Side-chain replacements in a minibinder against a bacterial Uma2 family endonuclease

The surface that the binder covered on this bacterial Uma2 family endonuclease comprised a helix bearing both hydrophobic and charged side chains, the neighbouring strands, and a proline-rich stretch near the amino terminus. The binder was a three-helix protein of 78 residues. All structures, and all judgements of whether a replacement strengthened, weakened or preserved binding, were computed rather than measured.

Target sequence: MALPTIAPPPVRQEEPDLPAEGGPWPAQGEWTYEDYLRLPDDGRRYEIIQGVLYVTPAPRFNHQYVVQVLLRRLGDFAEERGLGVVIPAPFEVHLGERIRPVQPDLIFLRAERQPSPEAGHFEGAPDLVVEVLSPSTARTDRVIKFWVYEQSGVPEYWIVDPRARSVEVYRLQEGTYTLHGQYVGNETLTSPTFPELTLPVQSLFPKLS

Starting binder sequence: LEGQSEETLKLLALLIEGLLDKNKDSPKFIKESLKIIKKYKDVLAPQIEDKEQKEKFLRFYNRLKSVLERDLKEAEAQ

Here is the predicted structure of the unmutated complex.
């Protein structure tokens, strides 16, 4: 099998701002989990997908506000019903040899799949993944992570957009994500994973003014 | 991930990483990115012999195109 010979796109790309300690660092496309283990503990979130390092700055208040509301609402719903646990980032998920780690803002794991308390990561596709967008991650979450979670078999994926104040819920059907629902404003979202859950979309976001 | 699809996704992931440049939100750069990904798609899609792999690649392309078109619309509204 041969890929076509085409010139790389003329796209300028800034290198991550990484310290000399722990280096030299590989080129984009050549990152490994072993390289990831040498990265600094500097408050940024690092993820590796097919050799590409993704670097996310520390989140802002609006992002964390959404995460904590979701953690409470989904976590309480799941625990009250013995369904499983909801875990916030940072926590490594290893979806495959070349997709490790990803660190979704929230994951849900059914009770029978919960790892040991000492586990440093979860191996495999979580039962639900939630990503809360930021300006630096919006394209990654909408394209690369969408594809990665779909191909890895994540049954349900939420894209939560604090700027649009919206939630898109995708479900996996025969290997492909289909849109379960897109929710804005006064709408109440539903989840295939949590059939009795009703979640007012406005409740996820800080009040305007 | 499957072999040919895997290499194609790697190339497109590197393209998307480049689109995270500080100029990613200008209408000019988004329009150029749409042209570039179309060029890649037009070259790569005919070379994918397996129907299922070709459909996966085209779904990925269409998703990326749709996201960039959303970004362009937002950038032009500002």
């Amino acid at each position: 099998m041969a890929l076509p010979t085409i010139a790389p796109p003329p796209v300028r790309q800034e290198e991550p701002d990484l310290p000399a300690e722990g280096g030299p660092w590989p080129a984009q496309g050549e990152w490994t989990y072993e390289d990831y283990l040498r990265l600094p503990d500097d408050g940024r979130r690092y993820e590796i997908i097919q050799g590409v390092l993704y670097v996310t700055p520390a989140p802002r208040f609006n992002h964390q506000y959404v995460v904590q509301v979701l953690l409470r609402r989904l976590g309480d719903f799941a625990e009250e019903r013995g369904l499983g646990v909801v875990i916030p980032a940072p926590f490594e998920v290893h979806l495959g040899e070349r997709i490790r780690p990803v660190q979704p803002d929230l994951i849900f794991l059914r009770a029978e799949r919960q790892p040991s308390p000492e586990a440093g990561h979860f191996e495999g596709a979580p039962d639900l993944v939630v990503e809360v967008l930021s300006p630096s991650t919006a394209r990654t979450d909408r394209v690369i992570k969408f594809w990665v979670y779909e191909q890895s078999g994540v049954p349900e994926y939420w894209i939560v957009d604090p700027r649009a104040r919206s939630v898109e819920v995708y479900r996996l059907q025969e290997g492909t994500y289909t849109l379960h629902g897109q929710y804005v404003g006064n709408e109440t979202l539903t989840s295939p994973t949590f059939p009795e859950l009703t979640l007012p979309v406005q409740s996820l976001f800080p009040k305007l003014s | 991930l499957e072999g040919q699809s895997e290499e194609t996704l790697k190339l497109l992931a590197l393209l998307i990483e480049g689109l995270l440049d500080k100029n990613k939100d200008s209408p000019k750069f988004i329009k150029e990115s749409l042209k570039i990904i179309k060029k890649y798609k037009d070259v790569l899609a005919p070379q994918i012999e397996d129907k299922e792999q070709k459909e996966k690649f085209l779904r990925f392309y269409n998703r990326l195109k749709s996201v960039l078109e959303r970004d362009l619309k937002e950038a032009e509204a500002q």

Each round altered the best design so far, called the parent, and its replacements were carried forward only if they improved on it.

In round 1, with Leu15→Met in place, the binder was predicted to bind the target much as before. Leucine, in the binder's first helix, rested against target Pro9, and methionine did the same. One hydrophobic side chain apparently stood in for another of similar size.

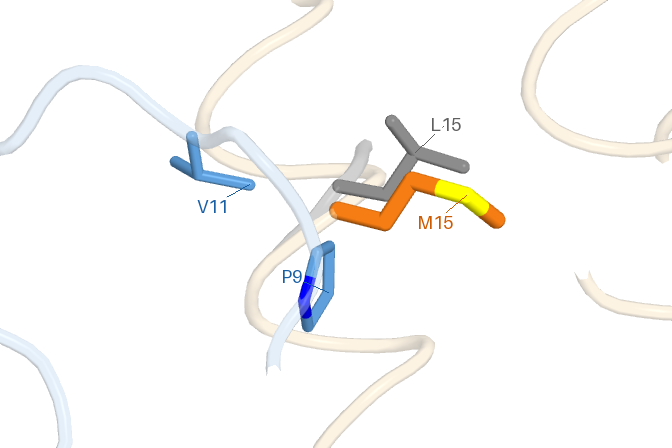
Leu15→Met beside target Pro9 and Val11, with the old side chain in gray, the new one in orange and target residues in blue. Dashes in these pictures mark polar contacts in a single prediction; only those that persist from model to model count as bonds in the text.

Relative to the parent, Arg70→Tyr in round 2 was predicted to disfavor complex formation. In the third helix, arginine had formed a salt bridge with target Glu168 and lain against the like-charged target Arg142. Tyrosine gave up both and only grazed target Arg163. Either the lost contacts or the aromatic ring could have been responsible, and this round did not separate them.

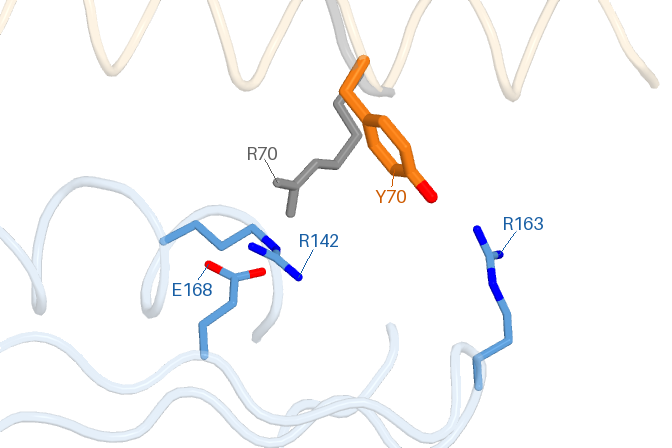
Arg70→Tyr with target Arg142, Arg163 and Glu168.

Round 3 brought Leu15→Ala + Gly18→Ile: predicted binding improved, and this variant became the parent. Alanine lost the contact with target Pro9 and only brushed target Ile144, while isoleucine, also in the first helix, found no steady partner. The binder shifted on the target, and its Leu68 left target Arg139. The gain may have come from this repositioning, but neither replacement could be credited alone.

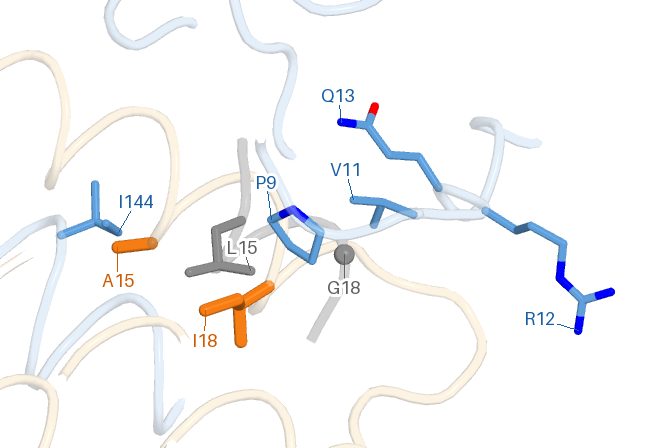
Leu15→Ala + Gly18→Ile with target Pro9, Val11, Arg12, Gln13 and Ile144.

Once Ile16→Gln was introduced in round 4, the binder was predicted to bind far more tightly, and the replacement was kept. Isoleucine in the first helix had touched only target Val52. Glutamine retained that contact, reached target Tyr54 and Ile144, and hydrogen-bonded to Tyr54, while binder Leu12 settled against target Gln50 and Ile144. The site seemed to suit a side chain whose methylene groups could lie on hydrophobic surface while its amide met a polar partner.

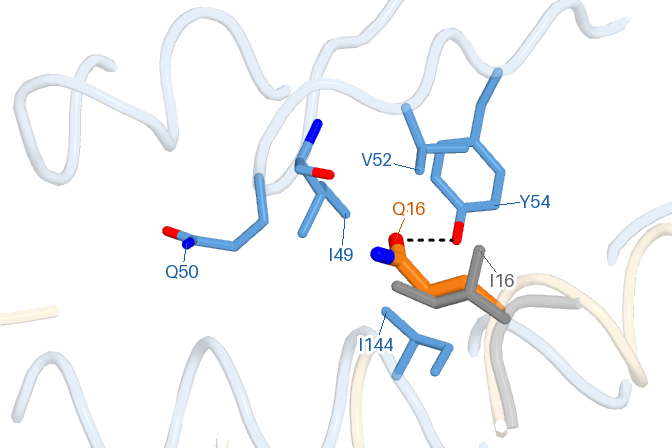
Ile16→Gln among target Ile49, Gln50, Val52, Tyr54 and Ile144.

Against this new parent, Lys39→Arg in round 5 seemed to leave modelled complex formation unaffected. This second-helix position kept its positive charge and traded target Ile6 for Pro4, both in the amino-terminal stretch. Binder Arg63 gained a hydrogen bond to target Tyr170, without evident benefit.

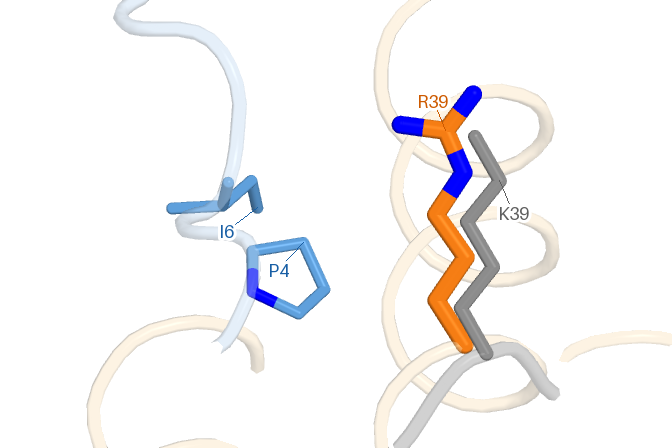
Lys39→Arg near target Pro4 and Ile6.

Round 6 tested Leu20→Asn + Ile36→Glu: computed binding held steady. Leu20 had lain against target Gln13 and Tyr54; asparagine stayed on Gln13, hydrogen-bonded to Tyr54 and made a main-chain hydrogen bond with target Glu14. In the second helix, position 36 exchanged packing on target Pro9 for a salt bridge with target Arg12. The new polar contacts may only have repaid the lost packing and the cost of shedding water, and neither replacement was kept.

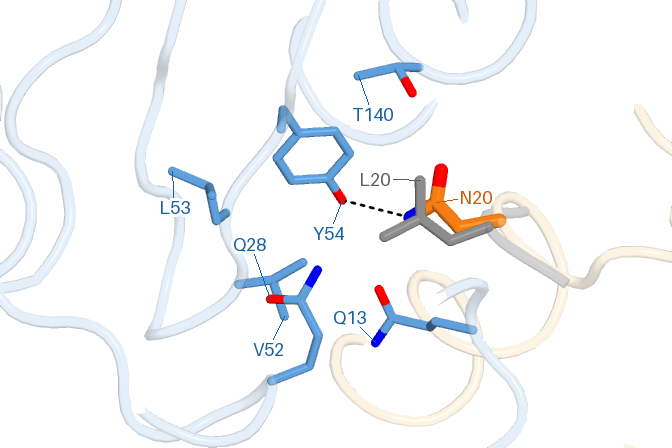
Leu20→Asn with target Gln13, Val52, Tyr54 and Thr140.

With Gln16→Phe in round 7, the binder was predicted to bind far more loosely. The ring lay against target Ile49, Val52 and Ile144, but glutamine's packing and hydrogen bond with target Tyr54 were gone. As with isoleucine, hydrophobic contact alone appeared to be a poor substitute for a polar tip.

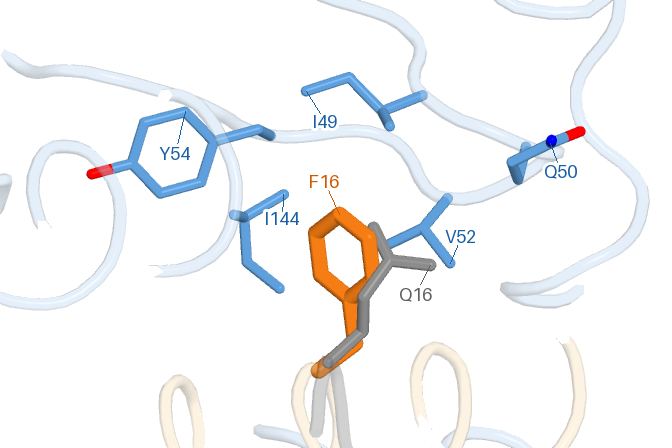
Gln16→Phe among target Ile49, Val52, Tyr54 and Ile144.

Relative to the parent, Lys10→Ala + Arg70→Ser in round 8 had little predicted effect on complex formation. Alanine in the first helix kept only a trace of lysine's contact with target Leu3. In this parent, Arg70 sat near target Arg142 without a salt bridge, and serine made no lasting contact. Both positions seemed peripheral, although opposing effects could have cancelled.

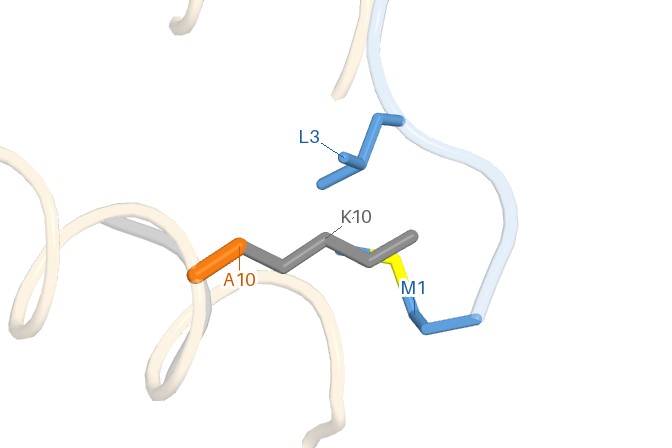
Lys10→Ala beside target Met1 and Leu3.

Round 9 introduced Arg70→Trp: predicted binding stayed level with the parent. Tryptophan removed the positive charge near target Arg142 but found no surface to settle on. Contacts appeared elsewhere, with binder Asp21 and Phe29 meeting target Val11, yet brought no net advantage.

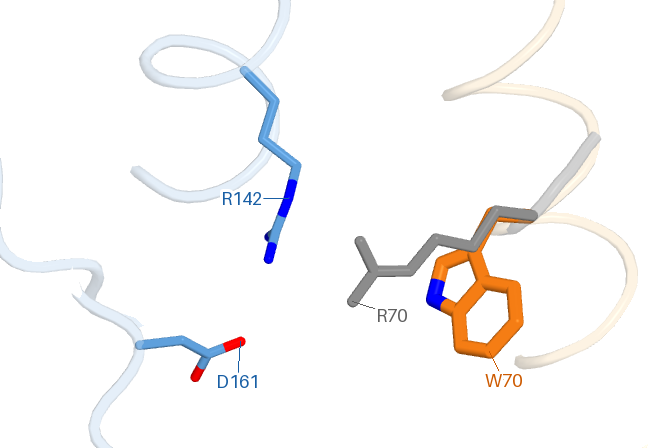
Arg70→Trp near target Arg142 and Asp161.

Once Gln16→Asp was made in round 10, the binder was expected to hold the target more loosely. Aspartate still touched target Val52 and hydrogen-bonded to target Tyr54, but no longer packed against Tyr54 or Ile144, and binder Leu12 lost target Gln50 and Ile144. The hydrogen bond therefore seemed insufficient by itself; glutamine's longer reach and lack of charge probably mattered too.

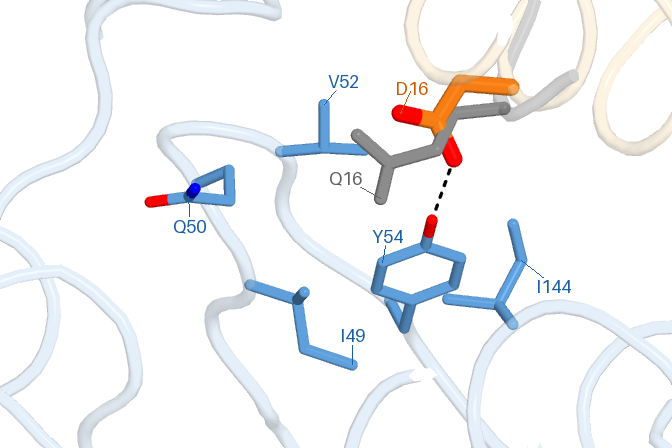
Gln16→Asp among target Gln50, Val52, Tyr54 and Ile144.

Compared with the parent, Ile36→Lys in round 11 left predicted complex formation about the same. Isoleucine had rested on target Pro9, whereas lysine had no stable partner, suggesting that this contact from the second helix contributed little.

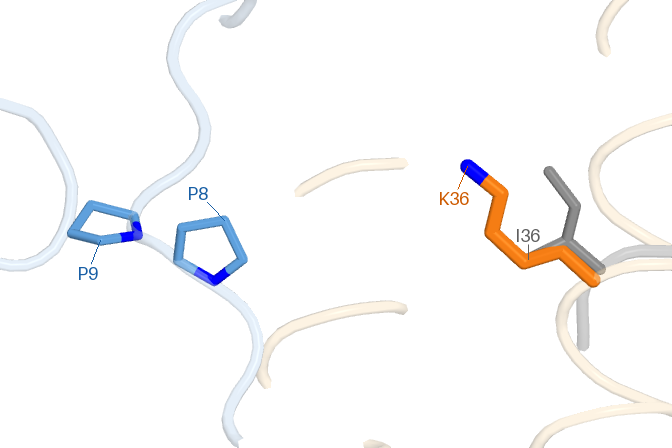
Ile36→Lys beside target Pro8 and Pro9.

Round 12 examined Leu19→Ser: modelled binding improved, and the variant became the parent. Leucine in the first helix had contacted target Arg139, Val143 and Ile144, of which serine kept only Arg139. However, the backbone of binder Ile18 gained a hydrogen bond to target Arg139, binder Lys24 gained one to the backbone of target Pro135, and binder Arg59 formed a salt bridge with target Glu150. The smaller side chain may have let these polar groups approach their partners.

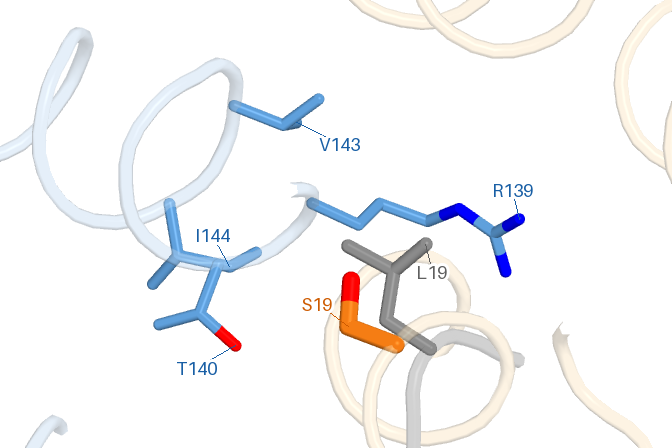
Leu19→Ser with target Arg139, Thr140, Val143 and Ile144.

With Leu1→Glu in round 13, the binder was predicted to bind as before. The terminal leucine had lain against target Ile99, Trp147 and Gln151, with its backbone hydrogen-bonded to target Gln50, and glutamate held none of these contacts. Binder Leu9 took the place of binder Thr8 on Trp147, which may have compensated in part, but the contacts did not fully explain the tolerance.

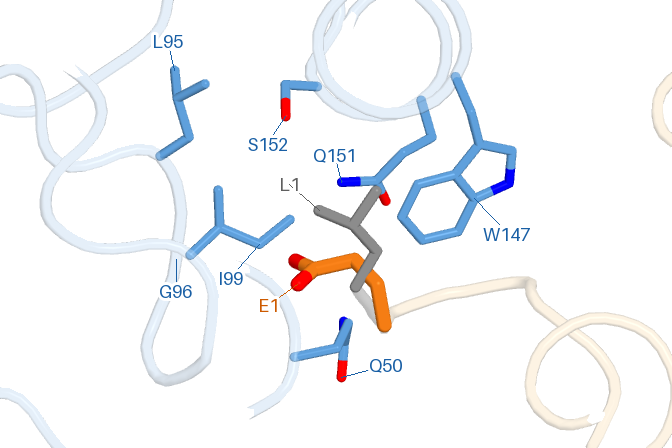
Leu1→Glu with target Gln50, Ile99, Trp147 and Gln151.

Relative to the parent, Glu17→Lys in round 14 seemed neither to favor nor to disfavor the modelled complex. Glutamate in the first helix had skimmed target Pro8 and Pro9, and lysine lay against target Val11. Neither formed a salt bridge, which may explain why reversing the charge mattered so little.

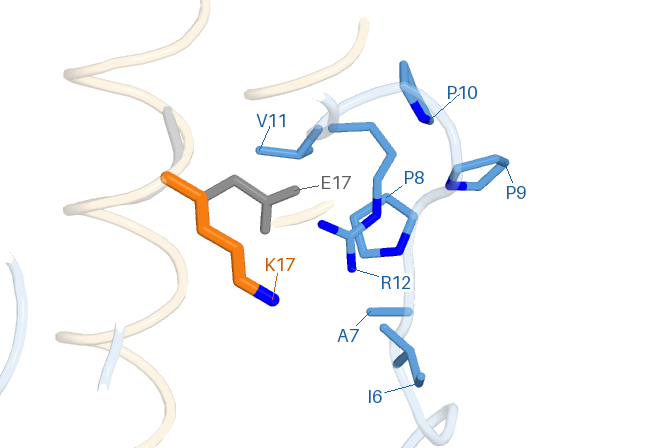
Glu17→Lys alongside target Pro8, Pro9, Val11 and Arg12.

Round 15 tested Asp71→Ile: predicted binding deteriorated. Aspartate in the third helix had formed a salt bridge with target Arg139, whereas isoleucine could only lean against it. The hydrogen bonds from binder Ile18 to Arg139 and from binder Lys24 to target Pro135 also disappeared. The carboxylate thus appeared to support a wider polar network around the target arginine.

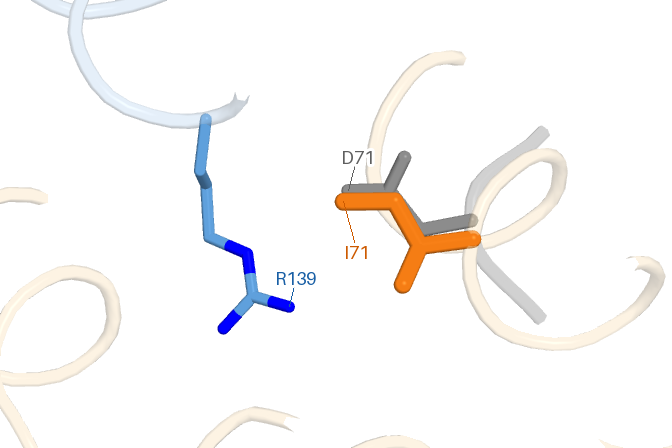
Asp71→Ile beside target Arg139.

When Leu20→Asn was made alone in round 16, the binder was expected to bind about as well as the parent. Both side chains rested on target Tyr54 from the first helix, so this contact did not seem to require a hydrophobic residue. Binder Arg70 lost its salt bridge with target Glu168 at no apparent cost.

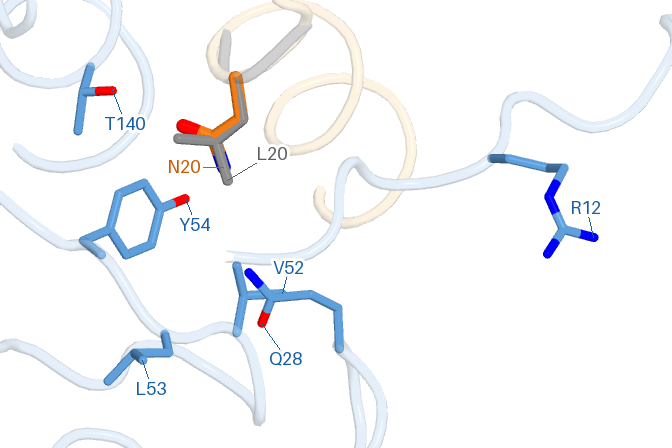
Leu20→Asn with target Arg12, Val52, Tyr54 and Thr140.

Relative to the parent, Arg70→Glu in round 17 was predicted to leave complex formation unaffected. Here arginine had paired with target Glu168 while lying close to target Arg142, and glutamate engaged neither. Attraction and repulsion may have roughly balanced. Loss of the salt bridge alone was therefore an unlikely explanation for the penalty with tyrosine, which was tried before the binder shifted and remained unexplained.

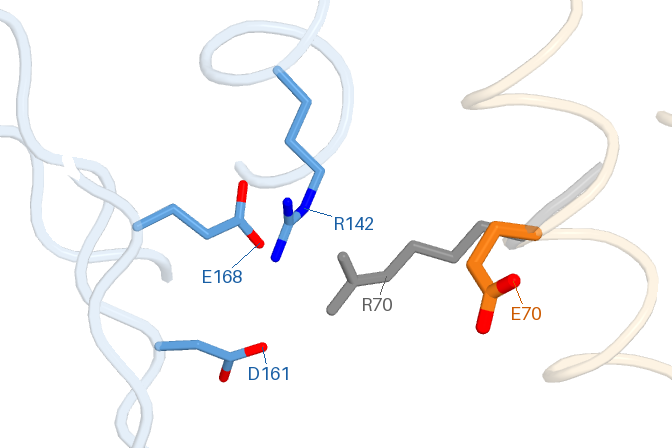
Arg70→Glu near target Arg142, Asp161 and Glu168.

The best design overall was the parent established in round 12, carrying Leu15→Ala + Ile16→Gln + Gly18→Ile + Leu19→Ser. It was predicted to bind far better than the starting design, and its interface was modelled with confidence.

Final binder sequence: LEGQSEETLKLLALAQEISLDKNKDSPKFIKESLKIIKKYKDVLAPQIEDKEQKEKFLRFYNRLKSVLERDLKEAEAQ

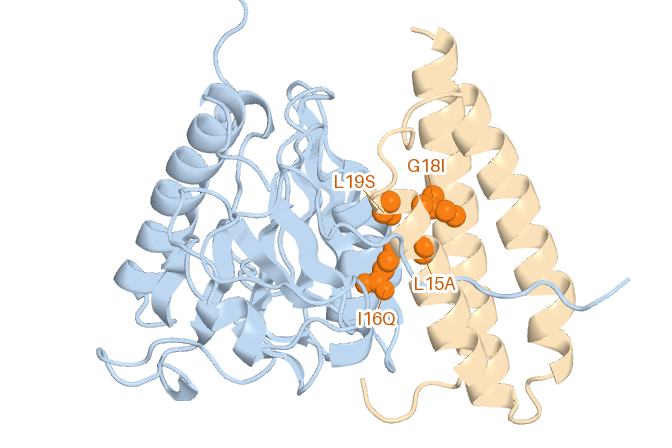
The whole final complex, with the target in pale blue, the binder in pale orange and the side chains that differ from the start as orange spheres.

The predictions favored an interface carried by the binder's first and third helices. Position 16 did best with glutamine, neutral, polar and long enough to pack on target Val52 and Ile144 while hydrogen-bonding to target Tyr54 and the backbone of target Ile49. Around target Arg139, they favored a small polar residue at binder position 19 and a carboxylate at 71, with binder Asp25 also pairing with that arginine. Binder Ala15 and Ile18 were supported only as a pair. Binder Leu12, Phe60, Leu64 and Val67 covered the hydrophobic patch of target Val143, Ile144 and Trp147, flanked by binder Arg59 and Arg63 on target Glu150 and Tyr170, although none of these positions was varied.

The predictions disfavored hydrophobic or short acidic side chains at binder position 16, leucine at 19, a hydrophobic residue in place of Asp71 and, in the starting design, tyrosine at 70. Rearranging contacts along the target's amino-terminal stretch generally made little predicted difference, whereas matching the polar groups of target Tyr54 and Arg139 beside the hydrophobic patch appeared to matter most.